Reading a nanobody interface on a RelE/ParE family toxin

The target is a RelE/ParE family toxin from a type II toxin-antitoxin system in Hyphomicrobiales. The site is one face of a helix, together with the neighboring strand at the start of the chain.

Target sequence: MKLRFTPRAVESIAAIADYIRLHNPAAAQRVRAAIYASLQDIVLFPNVGRPQRTKGVRKFVTPRYSYLIYYTVDDAANEIVILSVRHPAQEREHDDA

Starting nanobody: QVQLVESGGGLVQAGGSLRLSCAASGSTSSIKLMGWYRQAPGKQRELVAAIDTDGTTNYGDFVKGRFTISRGNAKNTVYLQMNSLSVEDTAVYYCAALSITPSGEGAVYWGQGTQVTVSS

Predicted structure:
């Protein structure tokens, strides 16, 4: 199964790098490695993430650092589409709407 | 395109050690993470260990310091040193590689698996 990143996902990963640099620069490599490991898990188990209100969207919470990976499974294209990656604080700000 | 070839599996007595190897070939410059998963009969495949291009490692909770993942000099080979093996470590062990290109295209590649059998 293939993995594809939307432009928004690429931008959100860059924003996370900035966030880590500000709040825990010593953990930057560990957080990146955890995000990468979670991407492998999602490809192995496409339905592992919690279904969200938006149809087809799932949320996976990374172990240890609790980063949020939002994705869809496109069965017809045999792809996982990564929509965004967010810090837990960013989820609270968006979900309060 | 990435191809993964595992080796080093086999039969070992409880308390013994094995060293697994995985060699990646093909388009290896886009690999961000390599690692090992395992699957025992009737269980889901689970992470054993992973190592990224900077050498940062992650281990499954069940490892408890018994296994060590490392990279070869060329950075396209990974090793899993498994010590203090028990019957519960019996499984097929799979090499995996996460590839992400600069254009945002990614894939996870899997090896064929290598059987590890721990007898009491």
């Amino acid at each position: 199964m293939k993995l594809r990143f939307t432009p928004r996902a690429v931008e959100s990963i860059a924003a996370i790098a900035d966030y880590i640099r500000l709040h825990n620069p010593a953990a930057a490599q560990r957080v990146r490695a955890a995000i990468y490991a979670s991407l492998q898990d999602i490809v192995l188990f496409p339905n592992v993430g919690r279904p969200q209100r938006t149809k087809g969207v799932r949320k996976f919470v990374t172990p240890r650092y609790s980063y949020l990976i939002y994705y869809t499974v496109d069965d017809a294209a045999n792809e996982i589409v990564i929509l965004s990656v967010r810090h837990p604080a960013q989820e609270r700000e968006h979900d309060d709407a | 395109q990435v191809q993964l070839v595992e080796s080093g599996g086999g039969l070992v007595q409880a308390g013994g050690s094995l060293r697994l190897s995985c060699a990646a070939s093909g388009s290896t410059s886009s690999i961000k993470l390599m690692g090992w998963y395992r699957q025992a009969p009737g269980k889901q495949r689970e992470l054993v260990a992973a190592i990224d291009t900077d050498g940062t490692t992650n281990y499954g909770d069940f490892v408890k310091g018994r296994f060590t993942i490392s990279r070869g000099n060329a950075k396209n080979t990974v090793y899993l040193q498994m010590n203090s093996l028990s019957v519960e470590d019996t499984a097929v062990y799979y090499c995996a590689a996460l590839s992400i290109t600069p254009s945002g295209e990614g894939a996870v590649y899997w090896g064929q698996g290598t059987q590890v059998t721990v007898s009491s």

Every structure and outcome here is a prediction, with no binding measurements behind it. Residues are numbered sequentially along each chain, not by an antibody scheme. Each design is compared with the best so far, called the parent.

What does A107G do in the nanobody's CDR3 loop? Result: The design ranks lower, so the starting nanobody remains the parent. A107 only grazes target L3, yet with glycine the complex cannot be modelled reliably. So small a contact hardly explains this, and glycine may instead make the loop too flexible.

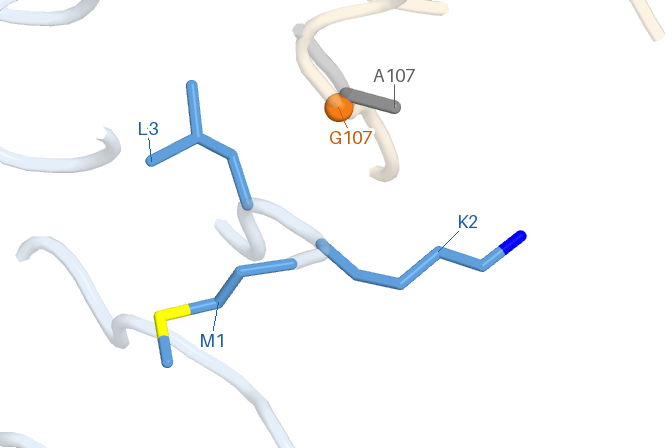
A107G beside target M1, K2 and L3, with the old side chain gray, the new one orange and target residues blue. Throughout, dashed lines are the polar contacts of just the one model drawn; only those that persist from model to model count as bonds in the text.

How does K32D fare in CDR1? Result: It ranks below the parent. Binder K32 rests against target Y36, while the aspartate version has no dependable placement on the toxin. A short, negative side chain is probably a poor substitute for lysine's long chain beside an aromatic ring.

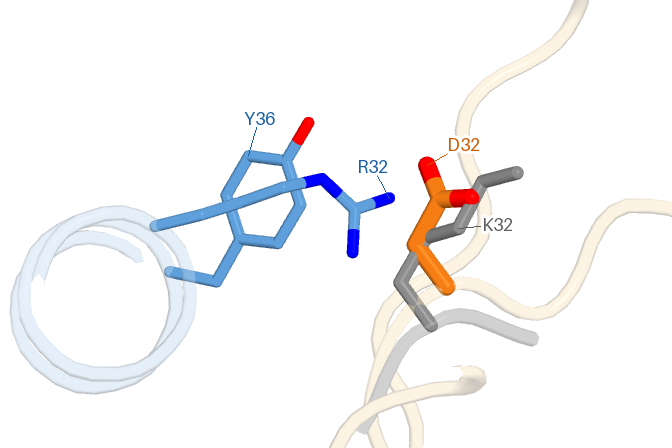
K32D with target R32 and Y36.

What about L33H, one position along? Result: This design ranks lower. Binder L33 nestles against Y36, A37 and Q40 of the target helix, and with histidine the binding mode becomes uncertain. The patch seems to suit an aliphatic side chain better than a polar ring.

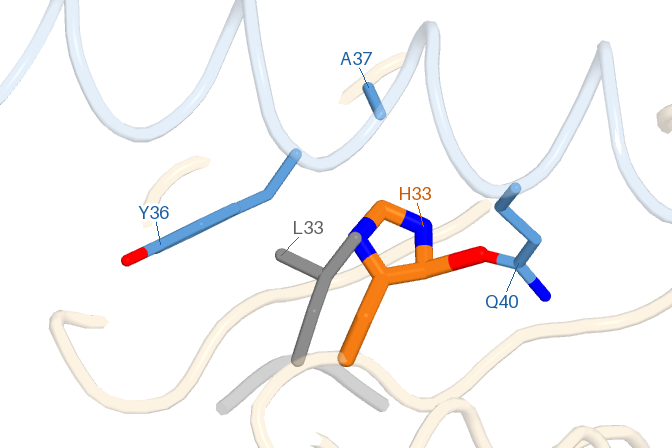
L33H with target Y36, A37 and Q40.

What happens with G104F in CDR3? Result: The design ranks higher and becomes the parent. Glycine makes a backbone-to-backbone hydrogen bond with target F5, whereas phenylalanine packs against target F5 and V10. Covering these hydrophobic residues plausibly outweighs the hydrogen bond that is no longer seen.

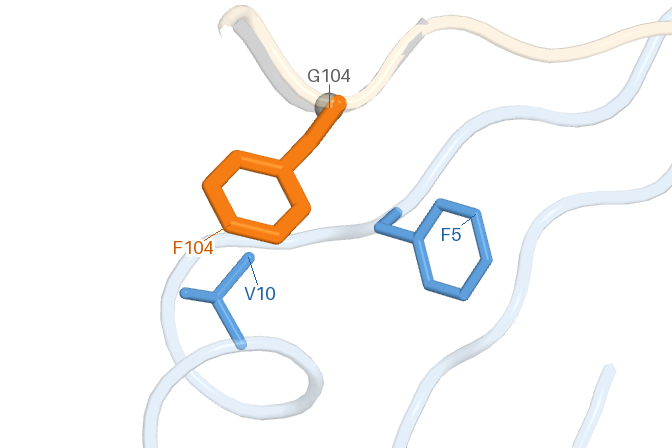
G104F with target F5 and V10.

Where does N58L, in CDR2, place the design? Result: It ranks far higher, and the edit is carried forward. Asparagine merely brushes target A37, while leucine sits against target A33. Elsewhere, binder T56 regains a contact with target Q29 and binder L98 a backbone hydrogen bond to target Q40, while binder L33 loses touch with Q40. The likely benefit is a nonpolar side chain facing an alanine-rich surface that offers an amide few partners.

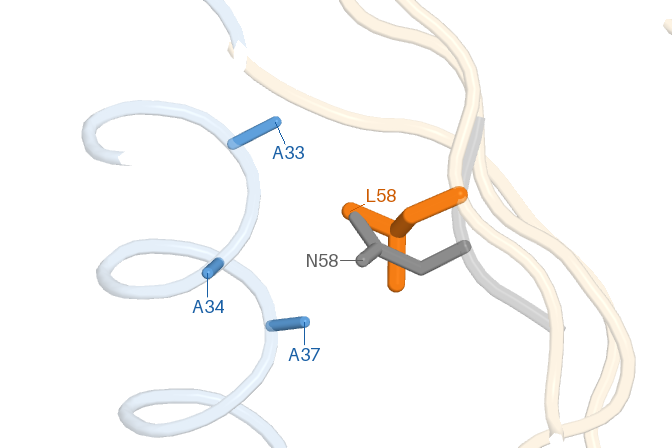
N58L with target A33, A34 and A37.

How does L58R compare at the same position? Result: The design ranks far lower, so leucine stays. Arginine leaves target A33 to lie against A37 and form a salt bridge with D41, and binder L33 touches target Q40 again. These added contacts do not account for the drop. Perhaps stripping water from a charged group costs more than the salt bridge repays.

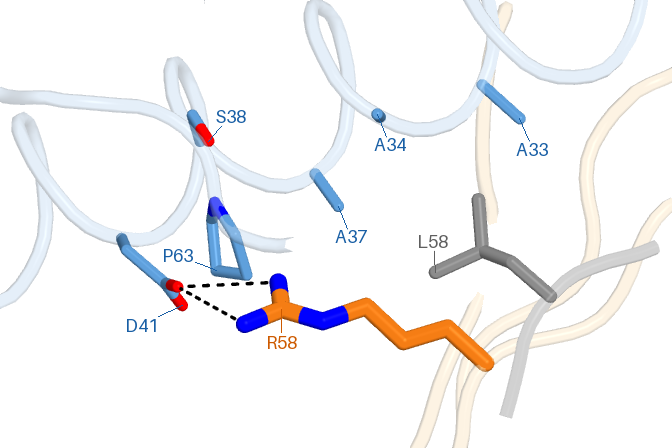
L58R with target A33, A34, A37, S38, D41 and P63.

What does T57V change in CDR2? Result: The ranking is about the same, and the parent is kept. Threonine has a marginal contact with target R30, and valine has no consistent partner. A backbone hydrogen bond appears between binder Y59 and target R64, without evident benefit.

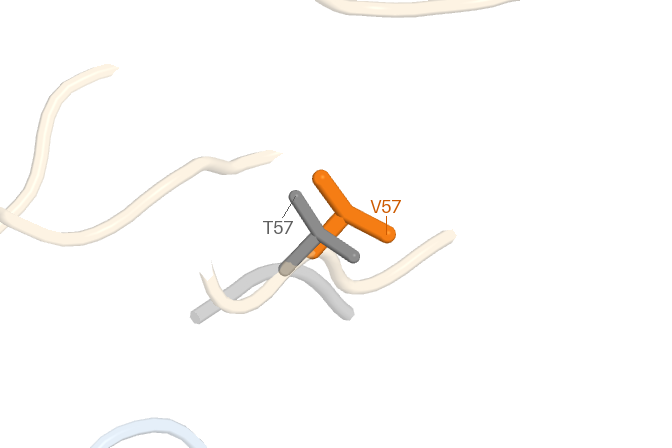
T57V, with no target residue near enough to be drawn.

What comes of A96N at the base of CDR3? Result: This design ranks higher and takes over as parent. Alanine scarcely reaches target Q40, but asparagine forms a hydrogen bond with it. Binder Y37 stops packing against that glutamine, binder L98 loses its backbone hydrogen bond to it, and binder T56 parts from target Q29. A well-placed amide appears to be worth these losses.

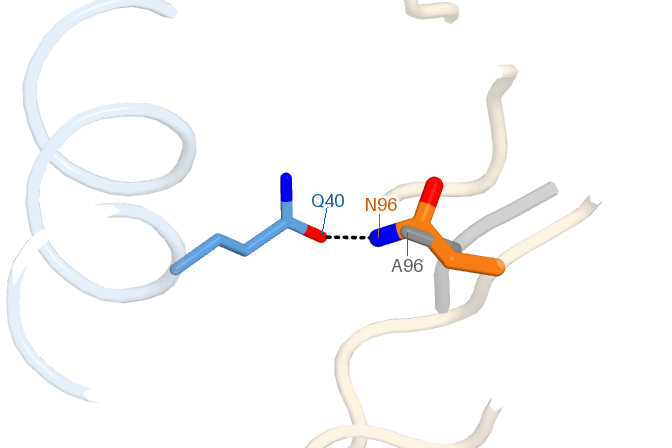
A96N with target Q40.

How does T56V do in CDR2? Result: It ranks roughly level with the parent and is not adopted. Threonine lies against target R30 and A33, and the similarly shaped valine keeps both contacts and adds Q29. This suggests that the threonine hydroxyl contributes little.

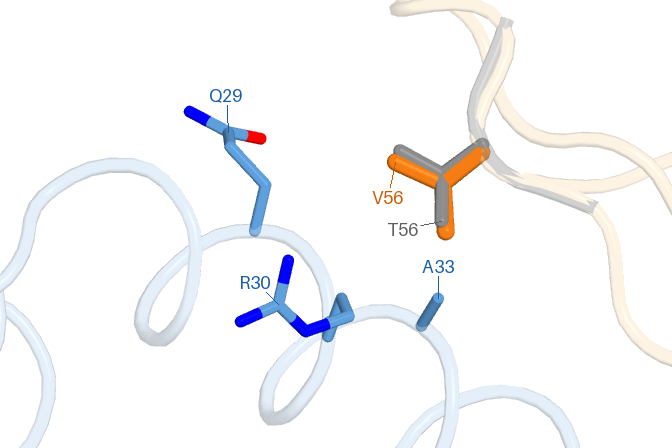
T56V with target Q29, R30 and A33.

What is the effect of L98Y in CDR3? Result: The design ranks far lower. Binder L98 fits against target Y36 and Q40 in the middle of the interface, and tyrosine leaves no convincing model of the complex. Its larger, rigid ring and polar tip may not fit the space that leucine fills.

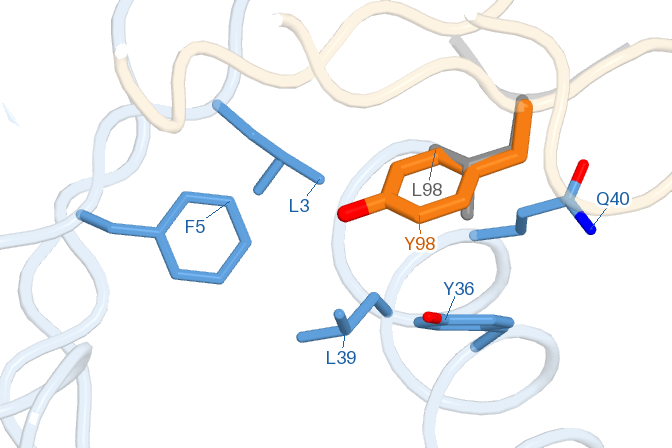
L98Y with target L3, F5, Y36, L39 and Q40.

What about N96H, back at the base of CDR3? Result: It ranks far below the parent, so asparagine stays. Histidine still hydrogen-bonds to target Q40 and also packs against it, but binder Y37 loses its own hydrogen bond to that residue. The bulkier ring probably disturbs an arrangement in which the glutamine has both partners.

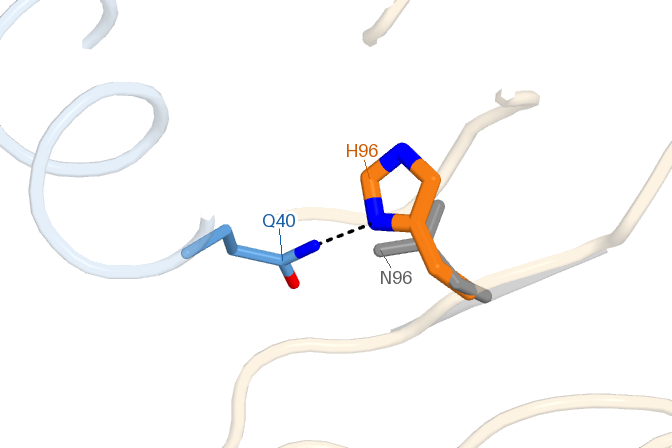
N96H with target Q40.

How does D52E fare in CDR2? Result: The rank hardly moves, and aspartate is retained. Both acids form a salt bridge with target R32. Glutamate adds a hydrogen bond to the backbone of target A33 and packs against A33 and Y36. Meanwhile, binder L33, T56 and L58 lose contacts with target A37, R30 and A33, respectively, so gains and losses may cancel.

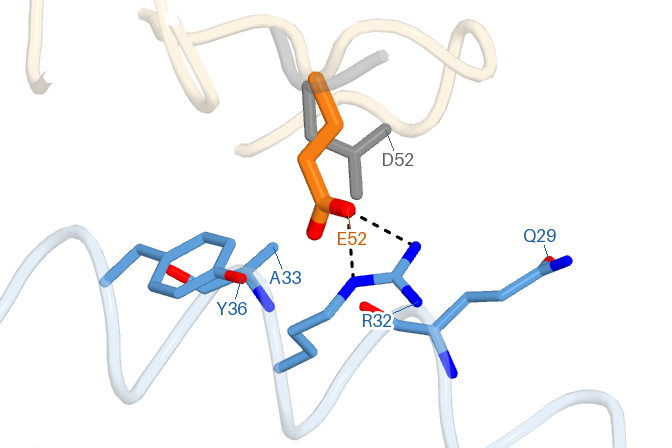
D52E with target Q29, R32, A33 and Y36.

What does T53S do next door? Result: The design ranks about even with the parent, which stays. Neither threonine nor serine holds a lasting contact with the toxin, so the missing methyl group presumably matters little.

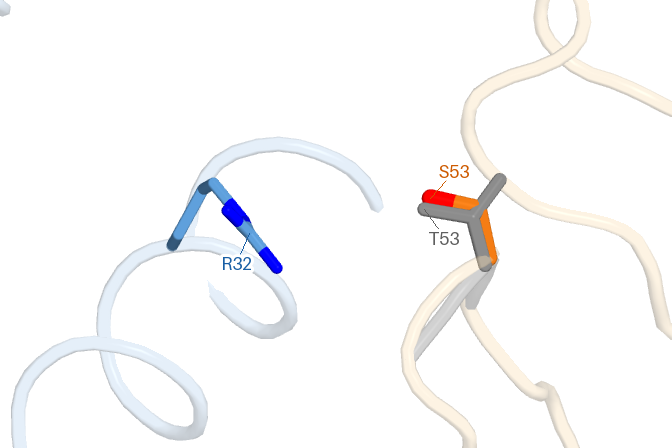
T53S with target R32.

What happens with D54E in the same loop? Result: The ranking is essentially unchanged, and the edit is set aside. Glutamate preserves the salt bridge to target R32 and adds a hydrogen bond to target Q29. At this end of the site, water may serve that glutamine just as well.

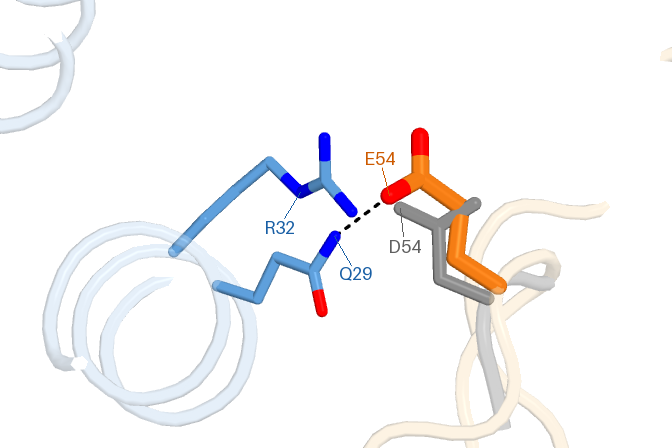
D54E with target Q29 and R32.

Where does L58I land? Result: It ranks alongside the parent, which keeps its leucine. Both isomers rest on target A33. Taken with the asparagine and arginine versions, this suggests that hydrophobic character matters more here than the exact branching.

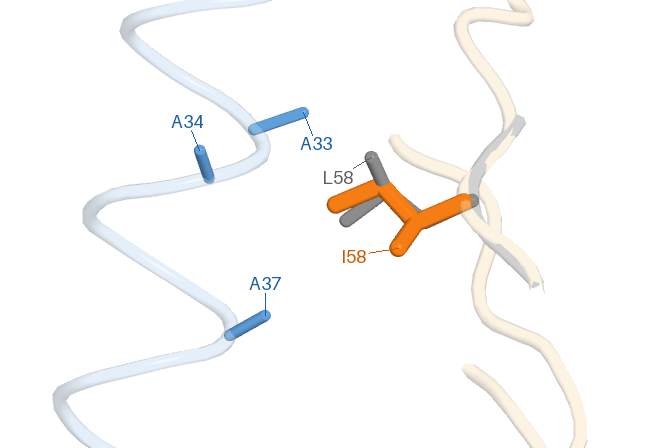
L58I with target A33, A34 and A37.

How does D54T compare? Result: This design ranks about the same, and the parent stands. Threonine gives up the salt bridge to target R32 and leans on target Q29 instead. The charge at binder position 54 seems dispensable, perhaps because binder D52 still pairs with the arginine.

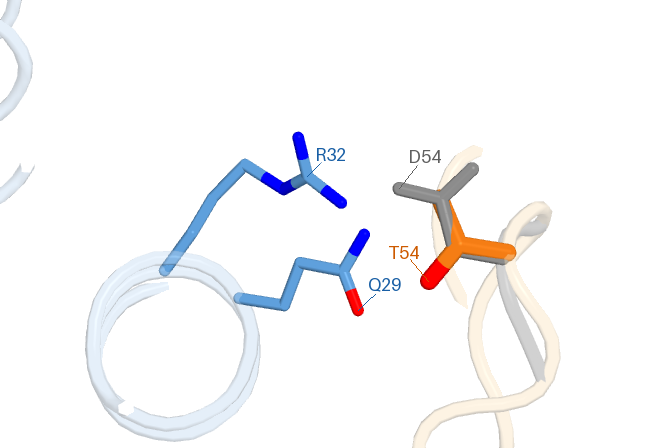
D54T with target Q29 and R32.

The best design overall is N58L + A96N + G104F. It ranks far higher than the starting nanobody, and its interface is predicted with confidence.

Final sequence: QVQLVESGGGLVQAGGSLRLSCAASGSTSSIKLMGWYRQAPGKQRELVAAIDTDGTTLYGDFVKGRFTISRGNAKNTVYLQMNSLSVEDTAVYYCNALSITPSFEGAVYWGQGTQVTVSS

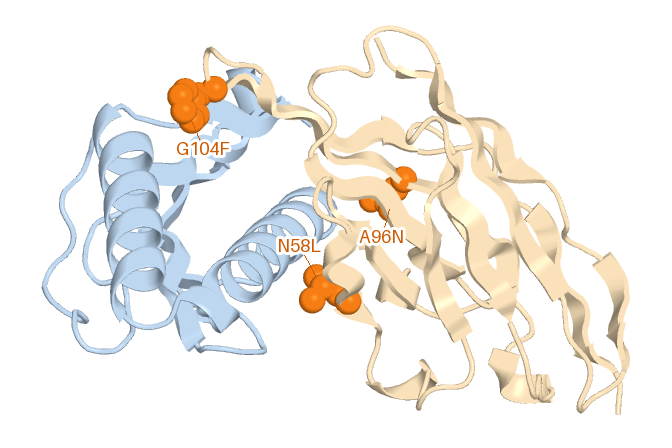
The whole final complex, with the target pale blue, the binder pale orange and the side chains from N58L + A96N + G104F as orange spheres.

For this target, the predictions favor a largely hydrophobic surface with carefully sized side chains. Along the helix, that means leucine or isoleucine at binder position 58 over target A33, and binder K32, L33 and L98 around target Y36. Toward the strand, phenylalanine at binder position 104 covers target F5 and V10. Other contacts are present but untested: binder I100 lies against target F5 and Y36, the backbone of binder G106 pairs with that of target L3, and framework residues Y37, R45 and W110 gather around target L44.

Among polar contacts, the predictions favor asparagine at binder position 96, where it hydrogen-bonds to target Q40 while binder Y37 does the same. Either acid at binder position 52 can pair with target R32, and binder positions 53, 54, 56 and 57 tolerate the modest edits tried.

The binder residues to avoid are arginine or asparagine at 58, histidine at 33 or 96, tyrosine at 98, aspartate at 32 and glycine at 107. An extra salt bridge or hydrogen bond does not by itself raise a design's rank, and it seems to help only when the side chain also suits its neighbors in size and polarity.